An antibody Fv against A2(IV) collagen

Let us begin with the surface our binder covers. The target is A2(IV) collagen from Streptomycetaceae, possibly just one domain of it. The site is mostly helical, with a few loop residues, and mixes hydrophobic side chains with tyrosines and charges of both signs.

The target sequence: MRALTRTLVSVTTAVGIAAGTLGVAGTAAAAPAAQPAVSAAAVAPRAVNNLGLSSAQAKKVQRDIKANWGYKGAIDGLLGTESWKGIQRPLKKYNGYKGKIDGIVGKETVKALQRLLKARYGYTGAIDGIAGSGTKAAFKRLADRI

The starting antibody: VH: QVQLQESGPGLVKPSETLSLTCTVSGFELPSLSIHWVRQAPGKGLEWLGVIYDEGKTTYNTPFTSRLTISVDTSKNQFSLKLSSVTAADTAVYYCARFGMFGVFHWGQGTLVTVSS VL: EIVLTQSPDFQSVTPKEKVTITCRASQSVSTYLHWYQQKPDQSPKLLIKHASDLESGIPSRFSGSGSGTDFTLTINSLEAEDAATYYCQQDLNFPATFGQGTKLEIK

Every structure and binding effect here is computed, and none is measured in a laboratory. H: and L: mark the binder's heavy and light chains, and residues without a prefix belong to the target. Numbering runs sequentially along each chain and follows no antibody scheme.

At the outset, CDR-H3 lays H:Met100 and H:Phe101 against largely hydrophobic patches. Around them, H:Asp53, L:Asp53 and L:Asp91 form salt bridges with Lys60, Lys93 and Arg120, respectively. Each variant is built on the running best and compared with it.

Variant 1. With H:M100I and H:G102I in place, the binder is predicted to bind worse. In CDR-H3, H:Ile100 keeps methionine's packing against Asp64, Leu142 and Ile146 but loses Val61 and a backbone hydrogen bond to Asp64. H:Ile102, like the glycine, only grazes Arg120. The pose shifts, and H:Asp53 trades its salt bridge to Lys60 for one to Arg63. This pair alone cannot tell us which replacement does the harm.

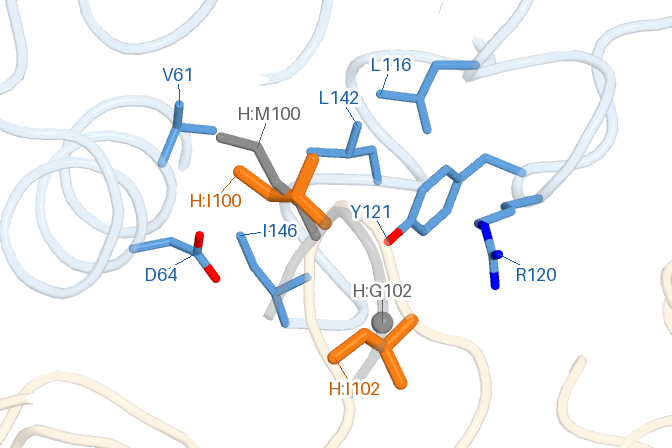
H:M100I and H:G102I near Asp64, Arg120, Leu142 and Ile146, with old side chains gray, new ones orange and target residues blue. Only one of the repeated predictions is pictured each time, with dashes for its possible hydrogen bonds; the description keeps to bonds found in a majority of the models.

Variant 2. H:D53Y with H:R97N gives a far worse binder, by the prediction. In CDR-H2, tyrosine gives up the aspartate's salt bridge to Lys60 and leans on Arg63 instead. In CDR-H3, H:Arg97 brushes Asp64 and Ala67, whereas asparagine finds no lasting partner. The binder also moves. The lost charge pair may contribute, though we cannot separate the two replacements.

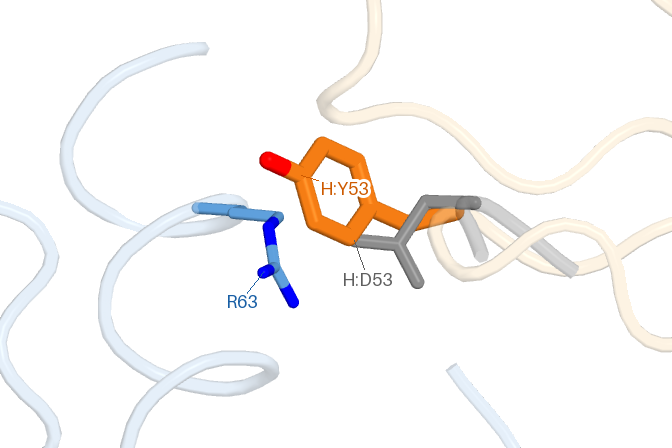
H:D53Y beside Arg63, with the old binder laid onto the new pose.

Variant 3. Under L:Y32F, the predicted affinity hardly moves. This CDR-L1 ring still rests on Arg120 without its hydroxyl and now reaches Ala119 too, which suggests that the ring is the useful part. The starting design remains the running best.

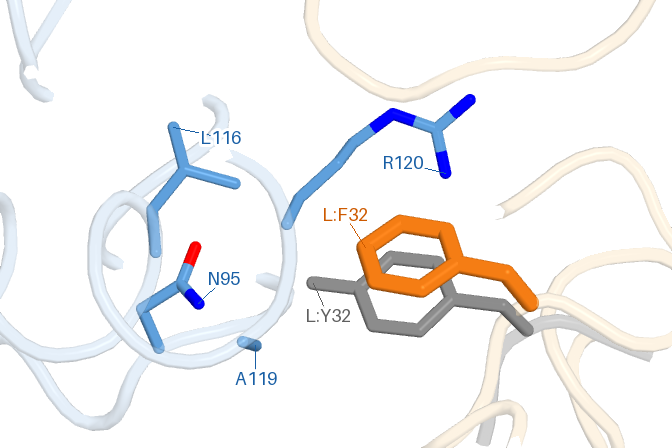
L:Y32F among Asn95, Leu116, Ala119 and Arg120.

Variant 4. With H:G102S and L:F94I in place, modelled binding is worse. Serine adds nothing to glycine's faint contact with Arg120. In CDR-L3, the phenylalanine ring lies against Arg145, which isoleucine scarcely reaches. The cost could come from that lost packing or from losing glycine's backbone freedom, and neither replacement is kept here.

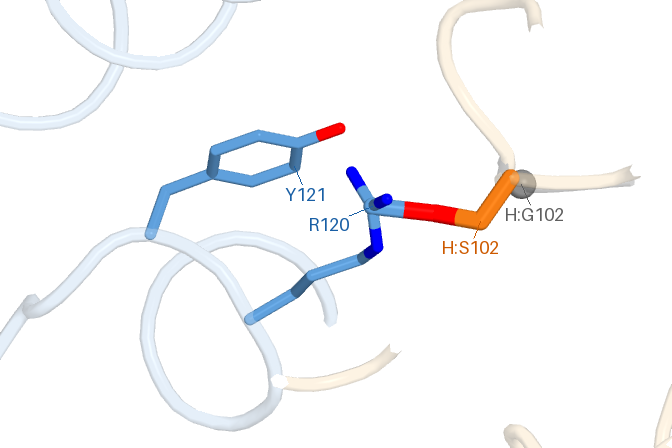
H:G102S near Arg120 and Tyr121.

Variant 5. H:E28D with L:F94I yields a better binder, as computed. In CDR-H1, glutamate only skims Arg63, while the shorter aspartate forms a salt bridge with it, and H:Ser31 adds a hydrogen bond to the same arginine. L:Ile94 gives up the packing on Arg145, so the better-placed negative charge is the likelier source of the gain, although it is not tested alone. Both replacements enter the running best.

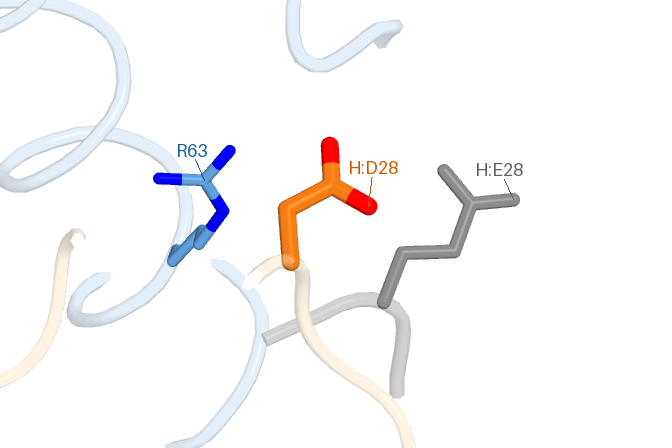
H:E28D beside Arg63, with the old binder superimposed on the new pose.

Variant 6. Under H:S33D and H:R97P, the expected affinity falls steeply. No reliable pose emerges, so we can reason only from the old contacts. H:Ser33, in CDR-H1, hydrogen-bonds to the backbone of Asp144 and Ile146, and H:Arg97 lightly touches Ala67 and Asn68. A new carboxylate might be repelled by Asp144, and proline might distort the base of CDR-H3.

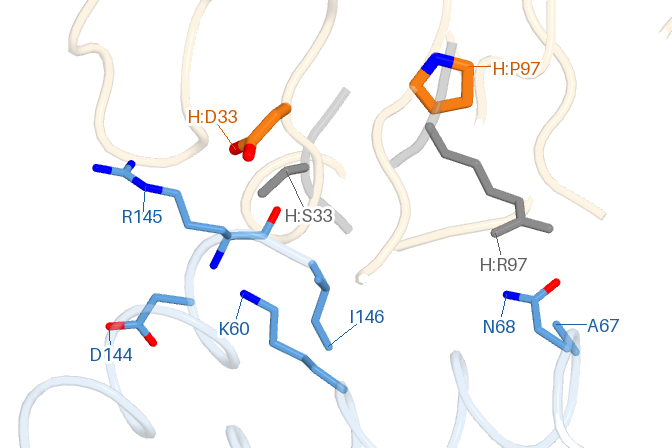
H:S33D and H:R97P with Ala67, Asn68, Asp144 and Ile146.

Variant 7. With L:T31I in place, the binder is predicted to bind better. Threonine at this CDR-L1 position has no consistent contact, whereas isoleucine settles against Tyr94, plausibly because a larger nonpolar side chain suits the aromatic ring. L:His50 gains a hydrogen bond to that tyrosine, and H:Pro30 now meets Arg63. Contacts with Val61 and Leu91 drop away, as does the bond from H:Ser31 to Arg63. This single replacement earns the credit, and we carry it forward.

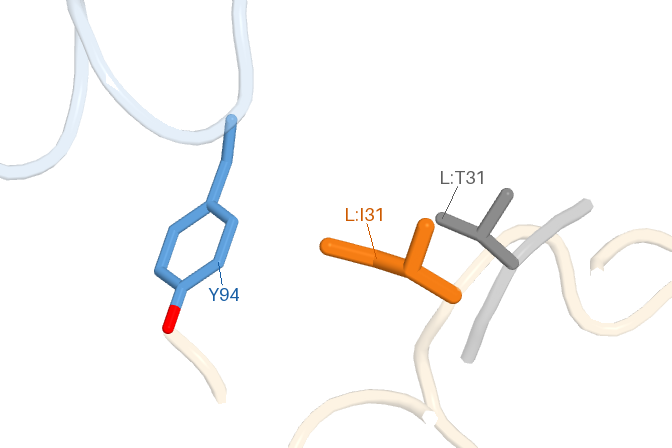
L:T31I beside Tyr94.

Variant 8. H:S33E with H:M100N makes a far worse binder in the prediction, with no trustworthy pose to inspect. Glutamate brings a negative charge to where serine bonds with the Asp144 backbone. Asparagine puts a polar amide where methionine lies against Asp64 and Leu142. Either could be costly, and both acids tried in place of H:Ser33 now belong to poorly faring pairs.

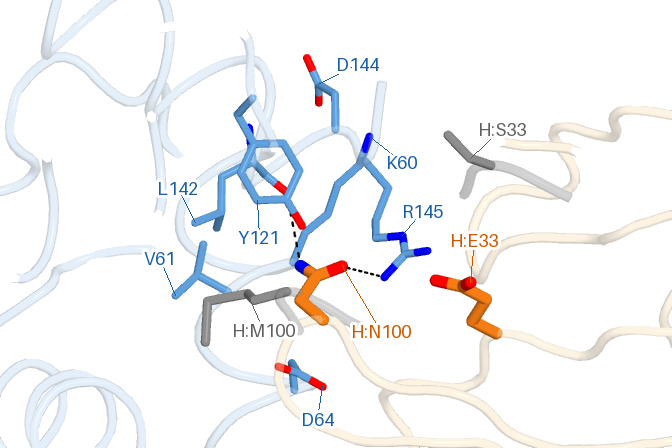
H:M100N and H:S33E with Asp64, Tyr121, Leu142 and Asp144.

Variant 9. Under H:Y52D and H:F101S, the computed affinity drops sharply. H:Tyr52, in CDR-H2, packs against Arg145, while aspartate merely grazes Asp144. H:Phe101 spans Pro90, Tyr94 and Leu116, and serine retains only Tyr94. New contacts elsewhere, including H:Phe98 on Arg145, apparently cannot make up for removing the two aromatic rings.

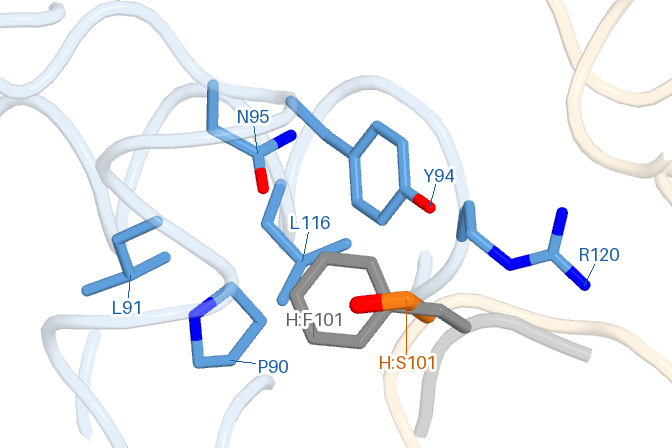
H:F101S among Pro90, Leu91, Tyr94 and Leu116.

Variant 10. With H:G102I alone in place, modelled binding is far worse. Both residues have only a glancing contact with Arg120, so the local contacts do not explain it. But notice that the pose shifts, and CDR-H1 loses the contacts of H:Asp28 and H:Pro30 with Arg63 and of H:Ser33 with Asp144. Perhaps glycine permits a CDR-H3 shape that seats the other loops.

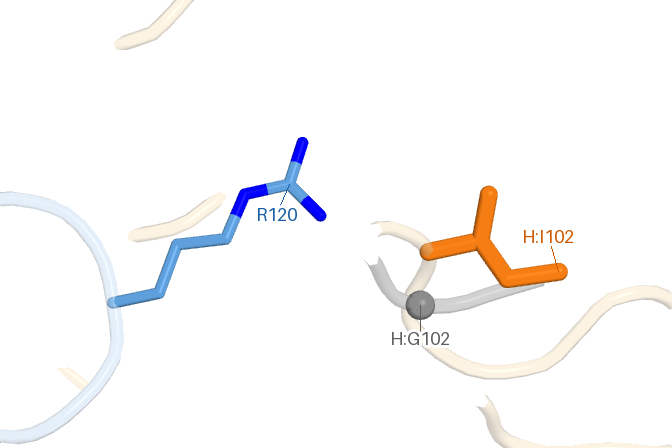
H:G102I near Arg120.

Variant 11. H:S33A with H:M100I is predicted to be a better binder. Alanine gives up serine's hydrogen bond to Asp144, keeps the backbone bond with Ile146, and nestles against Arg145 and Ile146. H:Ile100 preserves methionine's contacts, adding packing on Ile146 and a backbone hydrogen bond to Asp64. H:Asp53 also gains a backbone bond with Asp144. A closer nonpolar fit around the end of the target chain may explain the gain, and both replacements join the running best. In hindsight, H:G102I looks the likelier culprit in variant 1.

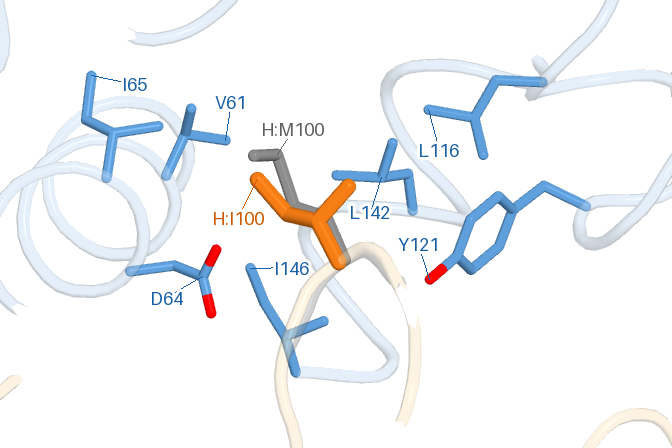
H:M100I among Asp64, Tyr121, Leu142 and Ile146.

Variant 12. Under H:P30L and H:G102I, the predicted affinity moves far downward. H:Pro30, in CDR-H1, rests on Lys60 and Arg63, and leucine holds on to neither. H:Ile102 reaches Asn68 in a shifted pose, while H:Asp28, H:Ser31 and H:Ala33 all lose contacts. Since H:G102I is damaging by itself, we learn little about the leucine.

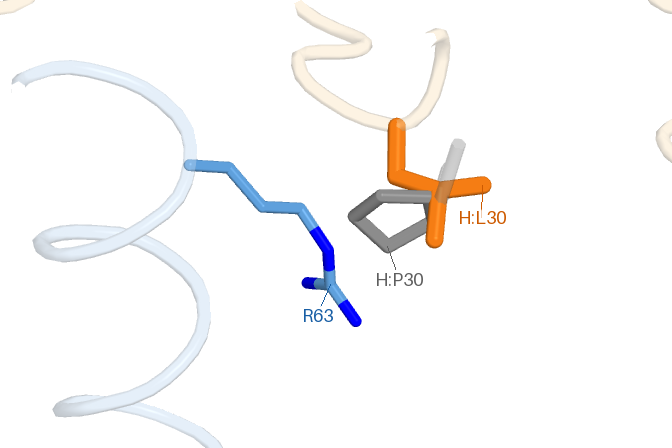
H:P30L near Arg63, with the old binder laid onto the new pose.

Variant 13. With H:D53S and H:G102I in place, the binder is expected to bind far worse. Serine exchanges the aspartate's contacts with Lys60 and Asp144 for hydrogen bonds to the Ile146 backbone, and H:Glu54 takes over the salt bridge to Lys60. The pose shifts and the same CDR-H1 contacts vanish as in variant 12, which points toward the shared H:G102I.

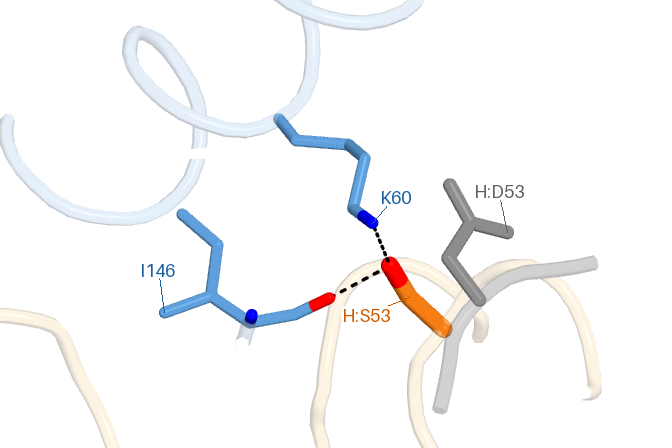
H:D53S with Lys60 and Ile146, the old binder superimposed on the new pose.

Variant 14. H:G99L with L:Y32E is computed to be a far worse binder, and its placement is too uncertain to read. H:Gly99, in CDR-H3, sits just within reach of Asp64, Tyr121 and Ile146, where leucine may not fit. Glutamate could in principle pair with Arg120, but it removes the ring that both tyrosine and phenylalanine lay against that residue. Both explanations remain inferences.

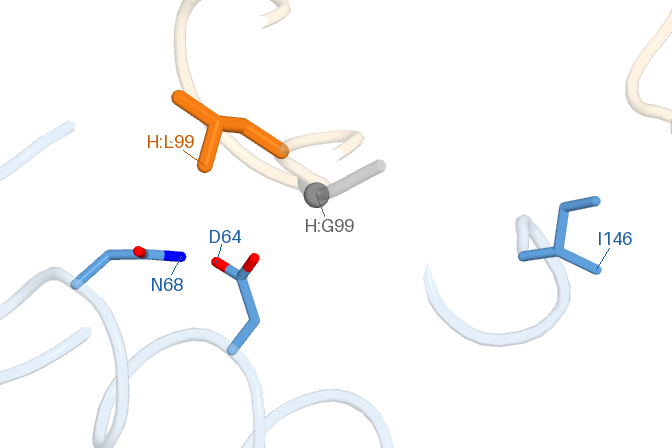
H:G99L with Asp64, Asn68 and Ile146.

The overall best, then, is variant 11, which carries H:E28D, H:S33A, H:M100I, L:T31I and L:F94I. It is predicted to bind far better than the start, and its interface is modelled with confidence.

Its sequence: VH: QVQLQESGPGLVKPSETLSLTCTVSGFDLPSLAIHWVRQAPGKGLEWLGVIYDEGKTTYNTPFTSRLTISVDTSKNQFSLKLSSVTAADTAVYYCARFGIFGVFHWGQGTLVTVSS VL: EIVLTQSPDFQSVTPKEKVTITCRASQSVSIYLHWYQQKPDQSPKLLIKHASDLESGIPSRFSGSGSGTDFTLTINSLEAEDAATYYCQQDLNIPATFGQGTKLEIK

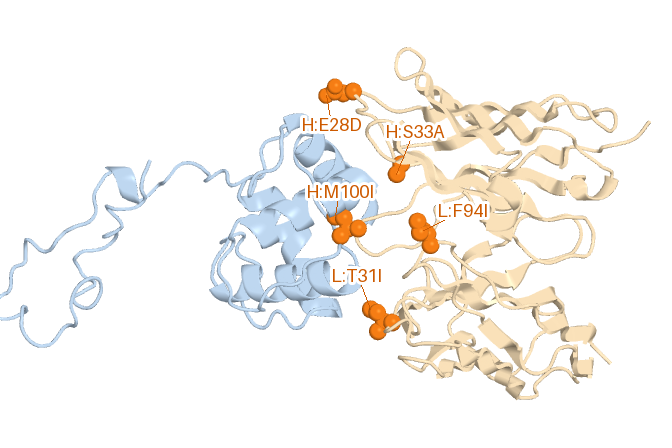
The whole final complex, with the target pale blue, the binder pale orange and side chains that differ from the start as orange spheres.

So what does this target want? The predictions favor a hydrophobic center, with H:Ile100 against Leu142 and Ile146 and the aromatic H:Phe101 against Pro90, Tyr94 and Leu116. Beside it, they favor nonpolar L:Ile31 on Tyr94, small H:Ala33 against Ile146, and rings on the arginines: H:Tyr52 on Arg145, and L:Tyr32 or a phenylalanine there on Arg120. At the rim, the acidic H:Asp53, L:Asp53 and L:Asp91 pair with Lys60, Lys93 and Arg120, while H:Asp28 ends up holding Arg63 through a backbone hydrogen bond.

The clearest thing to avoid is isoleucine in place of H:Gly102. With less certainty, because the replacements come in pairs, the predictions also disfavor acids at heavy-chain position 33, polar side chains in the hydrophobic center, stripping the rings from H:Tyr52 or L:Tyr32, and disturbing H:Arg97 or H:Gly99. Even a residue that scarcely meets the target can be worth keeping.